The target was a bacterial protein of the MoaD/ThiS family, whose members are known as small sulfur carriers with a ubiquitin-like fold. Its site was a largely nonpolar face of strands, bordered by loops, a short helical stretch and several charged side chains.

Target sequence: MPEVWLPPKMQRLIGGQDRVMVAGNTVRKIIDNLEEMYPGIKYELYYEEEDLLMPGISVIIDGEPSQLGLLEHVREDSEVHFLPALGGGI

The starting design was a 70-residue helical minibinder: SARELFRRFHRKLSRGDMTDEDFESFLDELLEEPDPSDEQIEHIGEIAYGAYRGDEAILRRFLRRVRRRR

Modelled complex:
């Protein structure tokens, strides 16, 4: 399962853990599975109006910034980091 | 590796242990990574500053070093 790291502000939503193991082979699927595990977390990561990552959130996969956002593929052994973005992700 | 470097950065950030010295060290190590392109290195540095926000002069020095390599 991918290892998922969340912004510090969101860590209270997952019990104060640094990381959580979350099934999913795309960023979208990971966010959906996170929401099942921790209701309310998707609101922080997903911008429903545009069907995009929330403005101000970046995703880094295995040390590489994602260019495909929600569509980015994730390997089973990947490290997926969600972090605040400079300038609200513009 | 950029993966291990970023893991250490995020861990320090999560624990509230990040200092300006730690942020500058992260950026210095990032410049030495062989796999990311200079464009990726620049992008990672900007994302990291968005997450930590330390002394902006640290980011500006880093960006000058990356751009000089191009």
């Amino acid at each position: 399962m991918p290892e998922v790291w969340l912004p510090p502000k969101m860590q209270r939503l997952i019990g104060g853990q640094d990381r959580v193991m979350v099934a999913g082979n795309t960023v979208r699927k990971i966010i959906d599975n996170l929401e099942e595990m921790y209701p309310g977390i998707k609101y922080e990561l997903y911008y429903e109006e545009e069907d995009l990552l929330m403005p101000g959130i970046s995703v880094i996969i295995d040390g590489e910034p994602s260019q495909l956002g929600l569509l980015e593929h994730v390997r089973e052994d990947s490290e997926v980091h969600f972090l605040p973005a400079l300038g609200g992700g513009i | 590796s950029a993966r291990e470097l970023f893991r250490r950065f995020h861990r320090k950030l999560s624990r509230g242990d990040m200092t300006d010295e730690d942020f500058e060290s992260f950026l210095d190590e990032l410049l030495e990574e062989p796999d990311p392109s200079d464009e990726q290195i620049e992008h990672i540095g900007e994302i990291a500053y968005g997450a930590y926000r330390g002394d902006e002069a640290i980011l500006r020095r880093f960006l000058r070093r990356v751009r000089r390599r191009r």

Helix 1 of the binder lay against target Trp5, Pro8, His81 and Leu83 and formed salt bridges with nearby acidic residues, while helix 3 met target Ser58, Ile60 and Pro65. All structures and effects were obtained by computation, and none was measured experimentally. Each mutant was compared with the parent sequence, meaning the best design at that point. Swapped positions always belong to the binder.

Ile47→Met replaced a helix 3 residue that rested on target Ser58, Ile60 and Pro65. Introduced into the parent sequence, the swap was predicted to impair binding and was dropped. The mutant could not be placed reliably on the target. Methionine is also nonpolar, so the loss may have reflected the change from a compact, branched side chain to a long, flexible one.

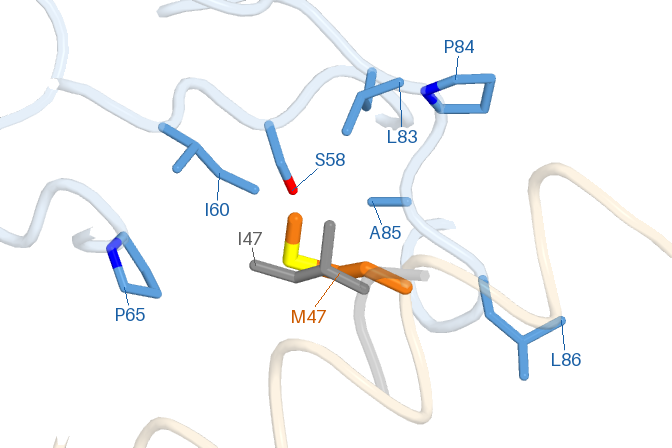
Ile47→Met, with the old side chain in gray, the new one in orange and target residues, including Ser58, Ile60 and Pro65, in blue. These views use one predicted model apiece and draw its polar contacts as dashes; the text follows the consensus of the predictions, so the two can differ.

His10→Tyr altered a helix 1 residue that packed against target Trp5, His81 and Leu83 and hydrogen-bonded to His81 and the Leu6 backbone. Once tyrosine was in the sequence, predicted affinity was much lower, and histidine was kept. No dependable binding mode emerged. The longer phenol probably could not reproduce the hydrogen-bond geometry of the imidazole ring.

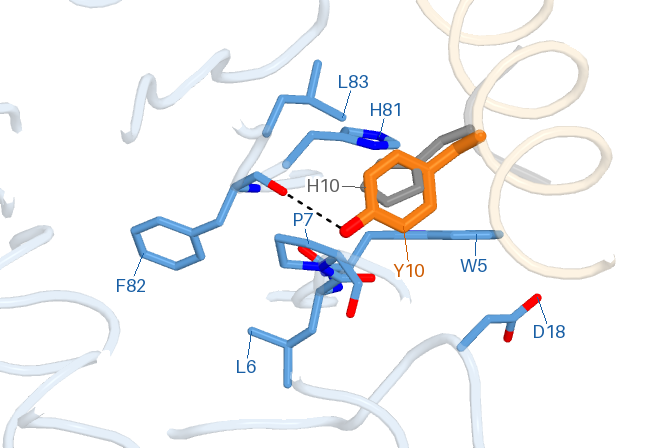
His10→Tyr among target residues including Trp5, Leu6, His81 and Leu83.

Leu13→Val shortened a helix 1 side chain that touched target Pro8. After the swap, the computed affinity was lower, and the parent stood. The mutant's position on the target was uncertain. Valine may have fallen short of the proline ring, and it is also less suited to a helix than leucine.

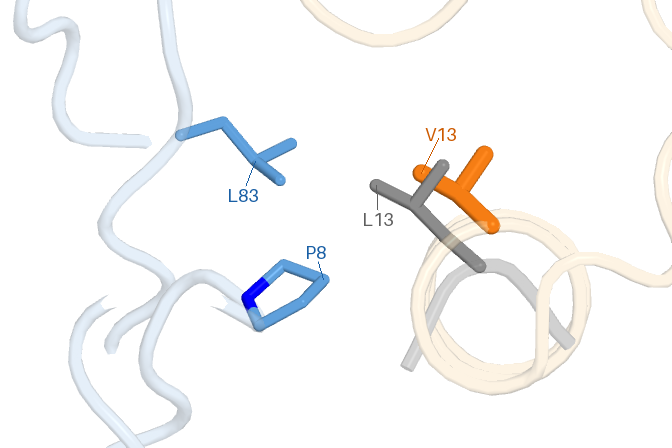
Leu13→Val beside target Pro8 and Leu83.

His43→Arg changed a helix 3 residue that lay on target Pro65. The modelled complex was tighter than that of the parent, and the swap was carried forward. Arginine kept the Pro65 contact and added a hydrogen bond to the backbone of target Ser66. Its longer reach may have outweighed the loss of packing between binder Tyr49 and target Leu86 and between binder Ala51 and target Leu83.

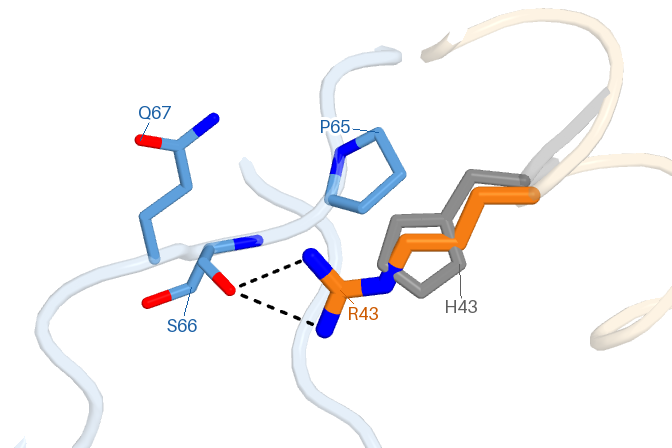
His43→Arg with target Pro65, Ser66 and Gln67.

Ala51→Met enlarged a helix 3 residue that, in the new parent, sat against target Pro84. The change was predicted to impair binding severely and was discarded. No reliable arrangement of the complex was obtained. A plausible reading was that the helix approached the target too closely here to admit a long side chain.

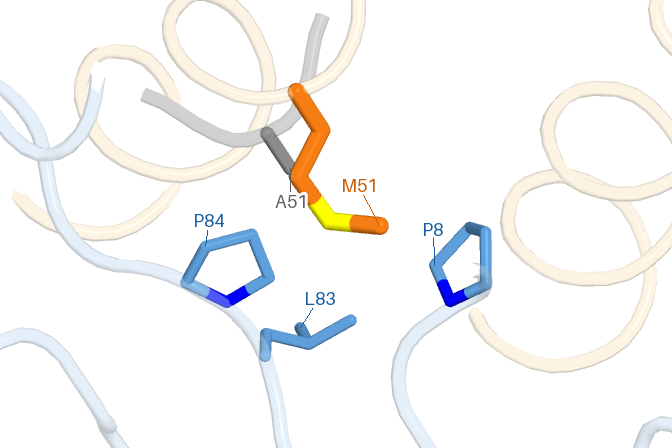
Ala51→Met near target Pro8, Leu83 and Pro84.

Phe6→Asp exchanged a helix 1 residue that contacted target Ile60, Gly63 and Leu83. With aspartate in place, the expected affinity was far lower, and the parent was retained. The mutant had no well-defined placement. A carboxylate on this nonpolar patch would probably have had to shed water without gaining a compensating partner.

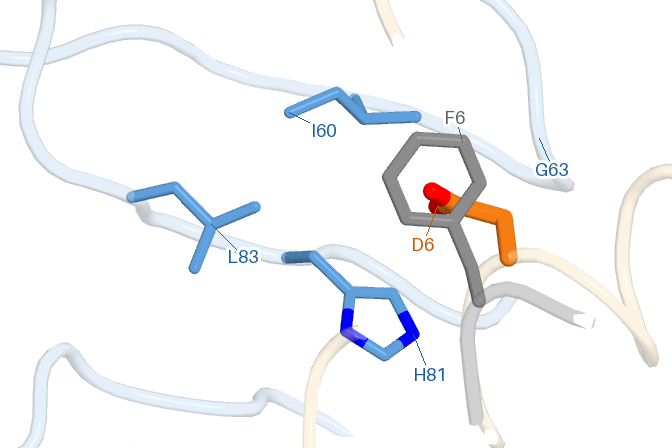
Phe6→Asp, overlaid on the parent's pose, with target Ile60, Gly63, His81 and Leu83.

Arg7→Pro replaced a helix 1 residue that leaned on target Trp5 and formed a salt bridge with target Glu79. After this swap, predicted affinity fell, and arginine stayed. Proline touched both residues but could not form the bridge. Binder Arg3 also lost its bridge to Glu79, and binder Phe6 its contact with target Leu83, suggesting that proline had disturbed the helix as well as removing a charge.

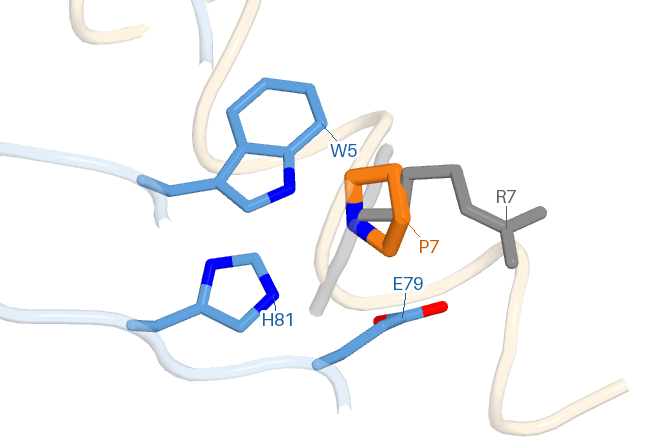
Arg7→Pro facing target Trp5, Glu79 and His81.

Leu13→Ala cut the side chain that met target Pro8 back to a methyl group. This complex was computed to be much weaker than the parent's, and the swap was not kept. Its contacts could not be assigned with confidence. The order of leucine, then valine, then alanine was consistent with a need for enough nonpolar length to reach the proline.

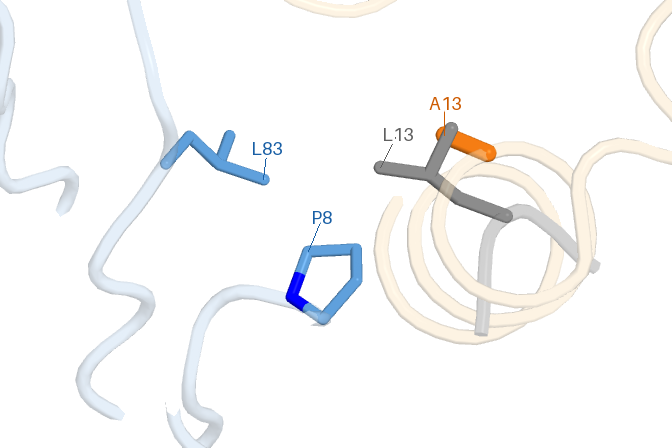
Leu13→Ala with target Pro8 and Leu83.

Gln40→Ile altered a helix 3 residue that only grazed target Glu64 and Pro65. Placed in the parent sequence, it left predicted binding about the same and was not adopted. Isoleucine remained equally peripheral, which probably explained the tolerance. Elsewhere, binder Arg15, Tyr49 and Ala51 gained contacts with target Asp18, Leu86 and Leu83, respectively, and binder Phe6 left target Gly63, with no evident net benefit.

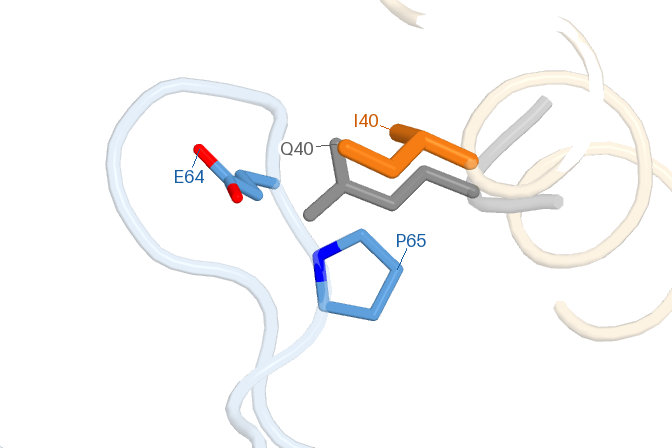
Gln40→Ile next to target Glu64 and Pro65.

Arg53→Gly removed a binder loop side chain that hydrogen-bonded to the backbone of target Gly89. Once glycine was present, the modelled affinity was essentially unchanged, and the parent remained in use. Glycine made only a glancing contact with target Leu86. The lost bond involved the target's C-terminal tail, where exposure and mobility may have made it worth little.

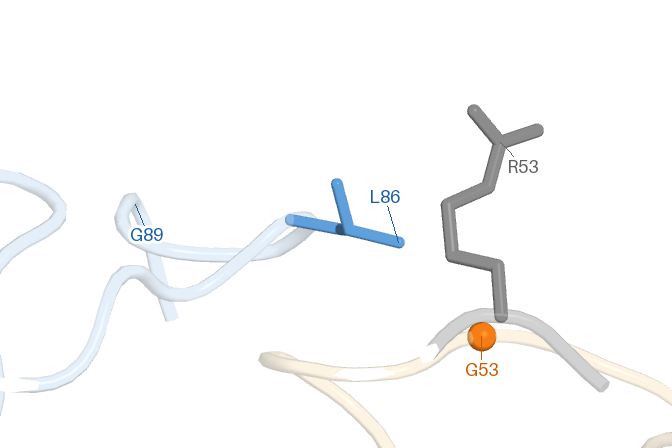
Arg53→Gly with target Leu86 and Gly89.

His10→Trp replaced the histidine lodged among target Trp5, His81 and Leu83 and bonded to His81 and the Leu6 backbone. After the swap, the computed affinity was far lower, and the mutant was set aside. No trustworthy model of the complex resulted. As with tyrosine, a larger aromatic ring seemed unable to match the fit and polar contacts of histidine.

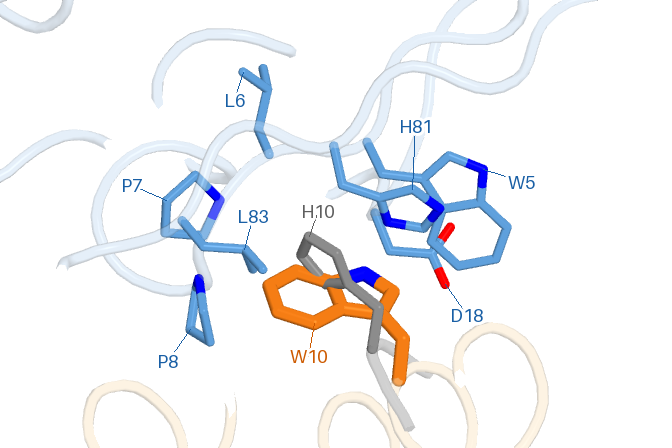
His10→Trp amid target residues including Trp5, Leu6, Pro8, His81 and Leu83.

Ile44→Val trimmed a helix 3 residue that rested on target Pro65. The mutant was predicted to bind more tightly and became the parent sequence. Valine kept the contact, while binder Gln40 settled onto Pro65 and binder Ile47 moved off it. Binder Ala2 also reached target Gly63. The smaller side chain may have let the binder seat better, although binder Asp35 came near the like charge of target Glu64.

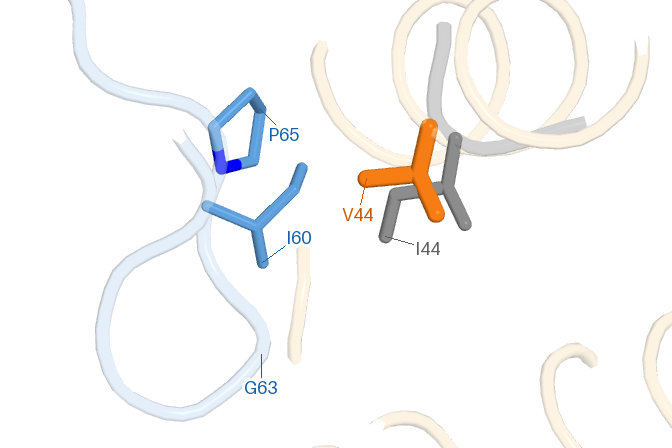
Ile44→Val alongside target Ile60, Gly63 and Pro65.

Arg3→Gln changed a helix 1 residue that formed salt bridges with target Asp62 and Glu79, hydrogen-bonded to the Asp77 backbone and lay near target Arg75. Swapped into the parent, glutamine weakened the predicted binding and was rejected. It still touched both acids and hydrogen-bonded to Asp62, but the salt bridges and backbone bond were gone. Those attractions apparently mattered more than any repulsion from Arg75.

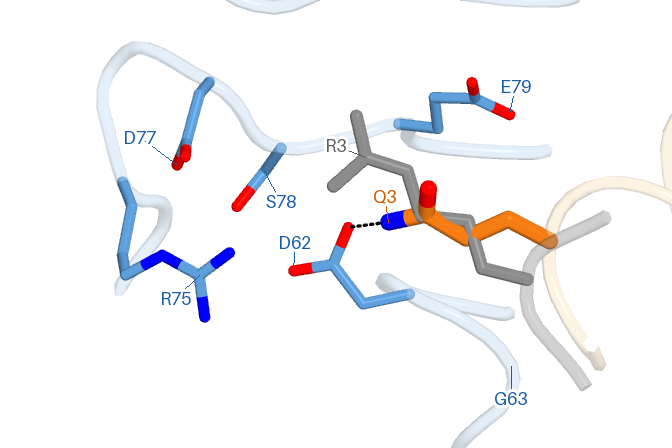
Arg3→Gln with target residues including Asp62, Arg75, Asp77 and Glu79.

Ile47→Leu moved the branch point of a side chain that now contacted target Ser58, Ile60 and Leu83. With leucine in the sequence, the expected affinity was much lower, and isoleucine was retained. Leucine kept Ser58 and Ile60, but both it and binder Phe6 lost Leu83, and binder Arg43 lost its bond to target Ser66. Gains elsewhere, including a salt bridge from binder Arg11 to target Asp18, did not compensate. Together with the methionine result, this pointed to a need for isoleucine's particular shape.

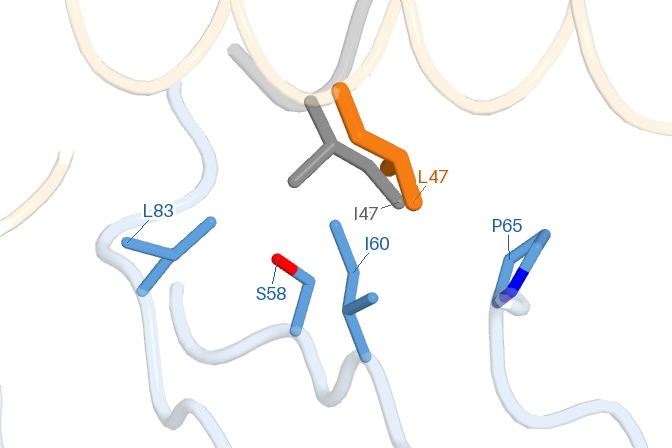
Ile47→Leu with target Ser58, Ile60, Pro65 and Leu83.

Phe6→Val replaced the ring that lay over target Ile60, Gly63 and Leu83. The modelled complex was far tighter than the parent's, and the swap was carried forward. Valine packed against target Ile60 and His81, while binder Pro36, Val44 and Ala51 gained contacts with target Glu64, Ile60 and Pro84, respectively. Binder Asp35 also moved clear of Glu64. Unlike aspartate, valine kept the position nonpolar, and its smaller bulk probably let the surrounding surfaces close together.

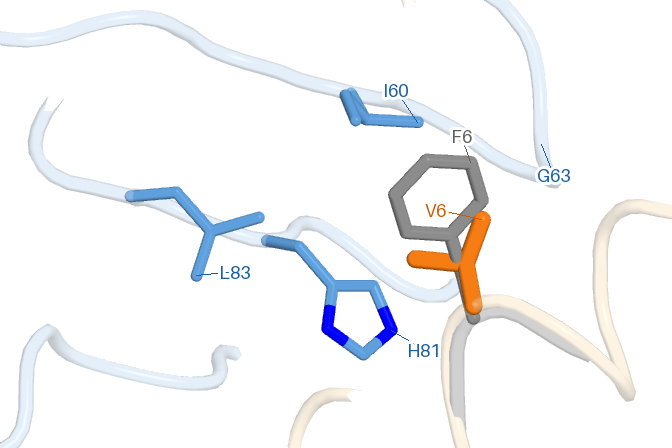
Phe6→Val near target Ile60, Gly63, His81 and Leu83.

His10→Ser put a small polar residue in place of the ring that engaged target Trp5, Leu6, His81 and Leu83. Afterwards, predicted affinity was much lower, and the parent was kept. Serine touched only His81 and made none of the former hydrogen bonds. The binder shifted, its Arg3 trading salt bridges with target Asp62 and Glu79 for pairing with Glu64. Histidine therefore appeared to hold helix 1 in register.

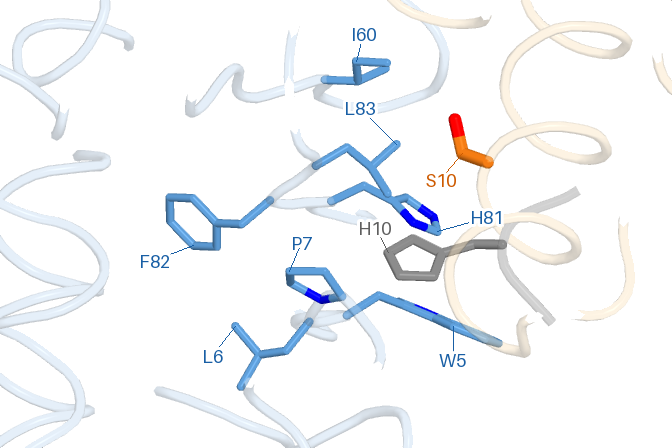
His10→Ser with target residues including Trp5, Leu6, Ile60, His81 and Leu83.

Gln40→Phe exchanged the glutamine that by then rested on target Pro65. In the parent background, the swap was computed to impair binding and was not taken up. Phenylalanine contacted target Glu64, Pro65 and Gln67, so lost packing did not explain the result. Since isoleucine had been tolerated in an earlier parent, the ring's bulk at this polar edge was one possible cause.

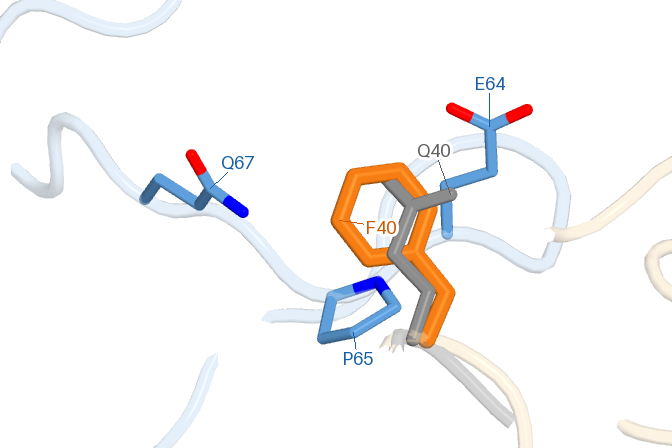
Gln40→Phe beside target Glu64, Pro65 and Gln67.

The best design overall carried Phe6→Val + His43→Arg + Ile44→Val and was predicted to bind far better than the starting design, with a confidently modelled interface.

Final sequence: SARELVRRFHRKLSRGDMTDEDFESFLDELLEEPDPSDEQIERVGEIAYGAYRGDEAILRRFLRRVRRRR

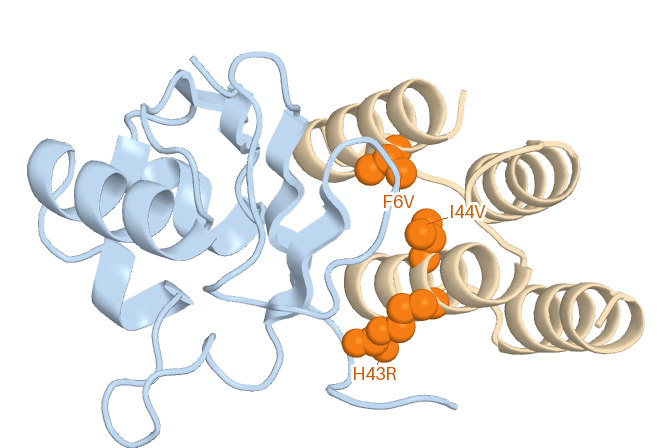
The whole final complex, with the target in pale blue, the binder in pale orange and the side chains that differ from the start as orange spheres.

Taken together, the predictions favored a binder anchored by His10, which combined packing on target Trp5, His81 and Leu83 with hydrogen bonds to His81 and the Leu6 backbone. Around it they favored nonpolar side chains of closely matched size: a compact valine at position 6 against target Ile60 and His81, valine at 44 against Ile60 and Pro65, isoleucine at 47 across Ser58, Ile60 and Leu83, leucine at 13 to reach Pro8, and a small alanine at 51 beside Pro84. At the rim, they preferred arginines at binder positions 3 and 7, facing the acidic patch of target Asp62 and Glu79. Arginine was also preferred at 43, over target Pro65, although its bond to Ser66 was absent from the final model.

Binder position 53 tolerated glycine, and position 40 tolerated isoleucine but not phenylalanine. The predictions argued against replacing His10 with either larger or smaller residues, reshaping Ile47, shortening Leu13, enlarging Ala51, neutralizing Arg3, placing an acid at position 6 or putting proline at position 7 in helix 1.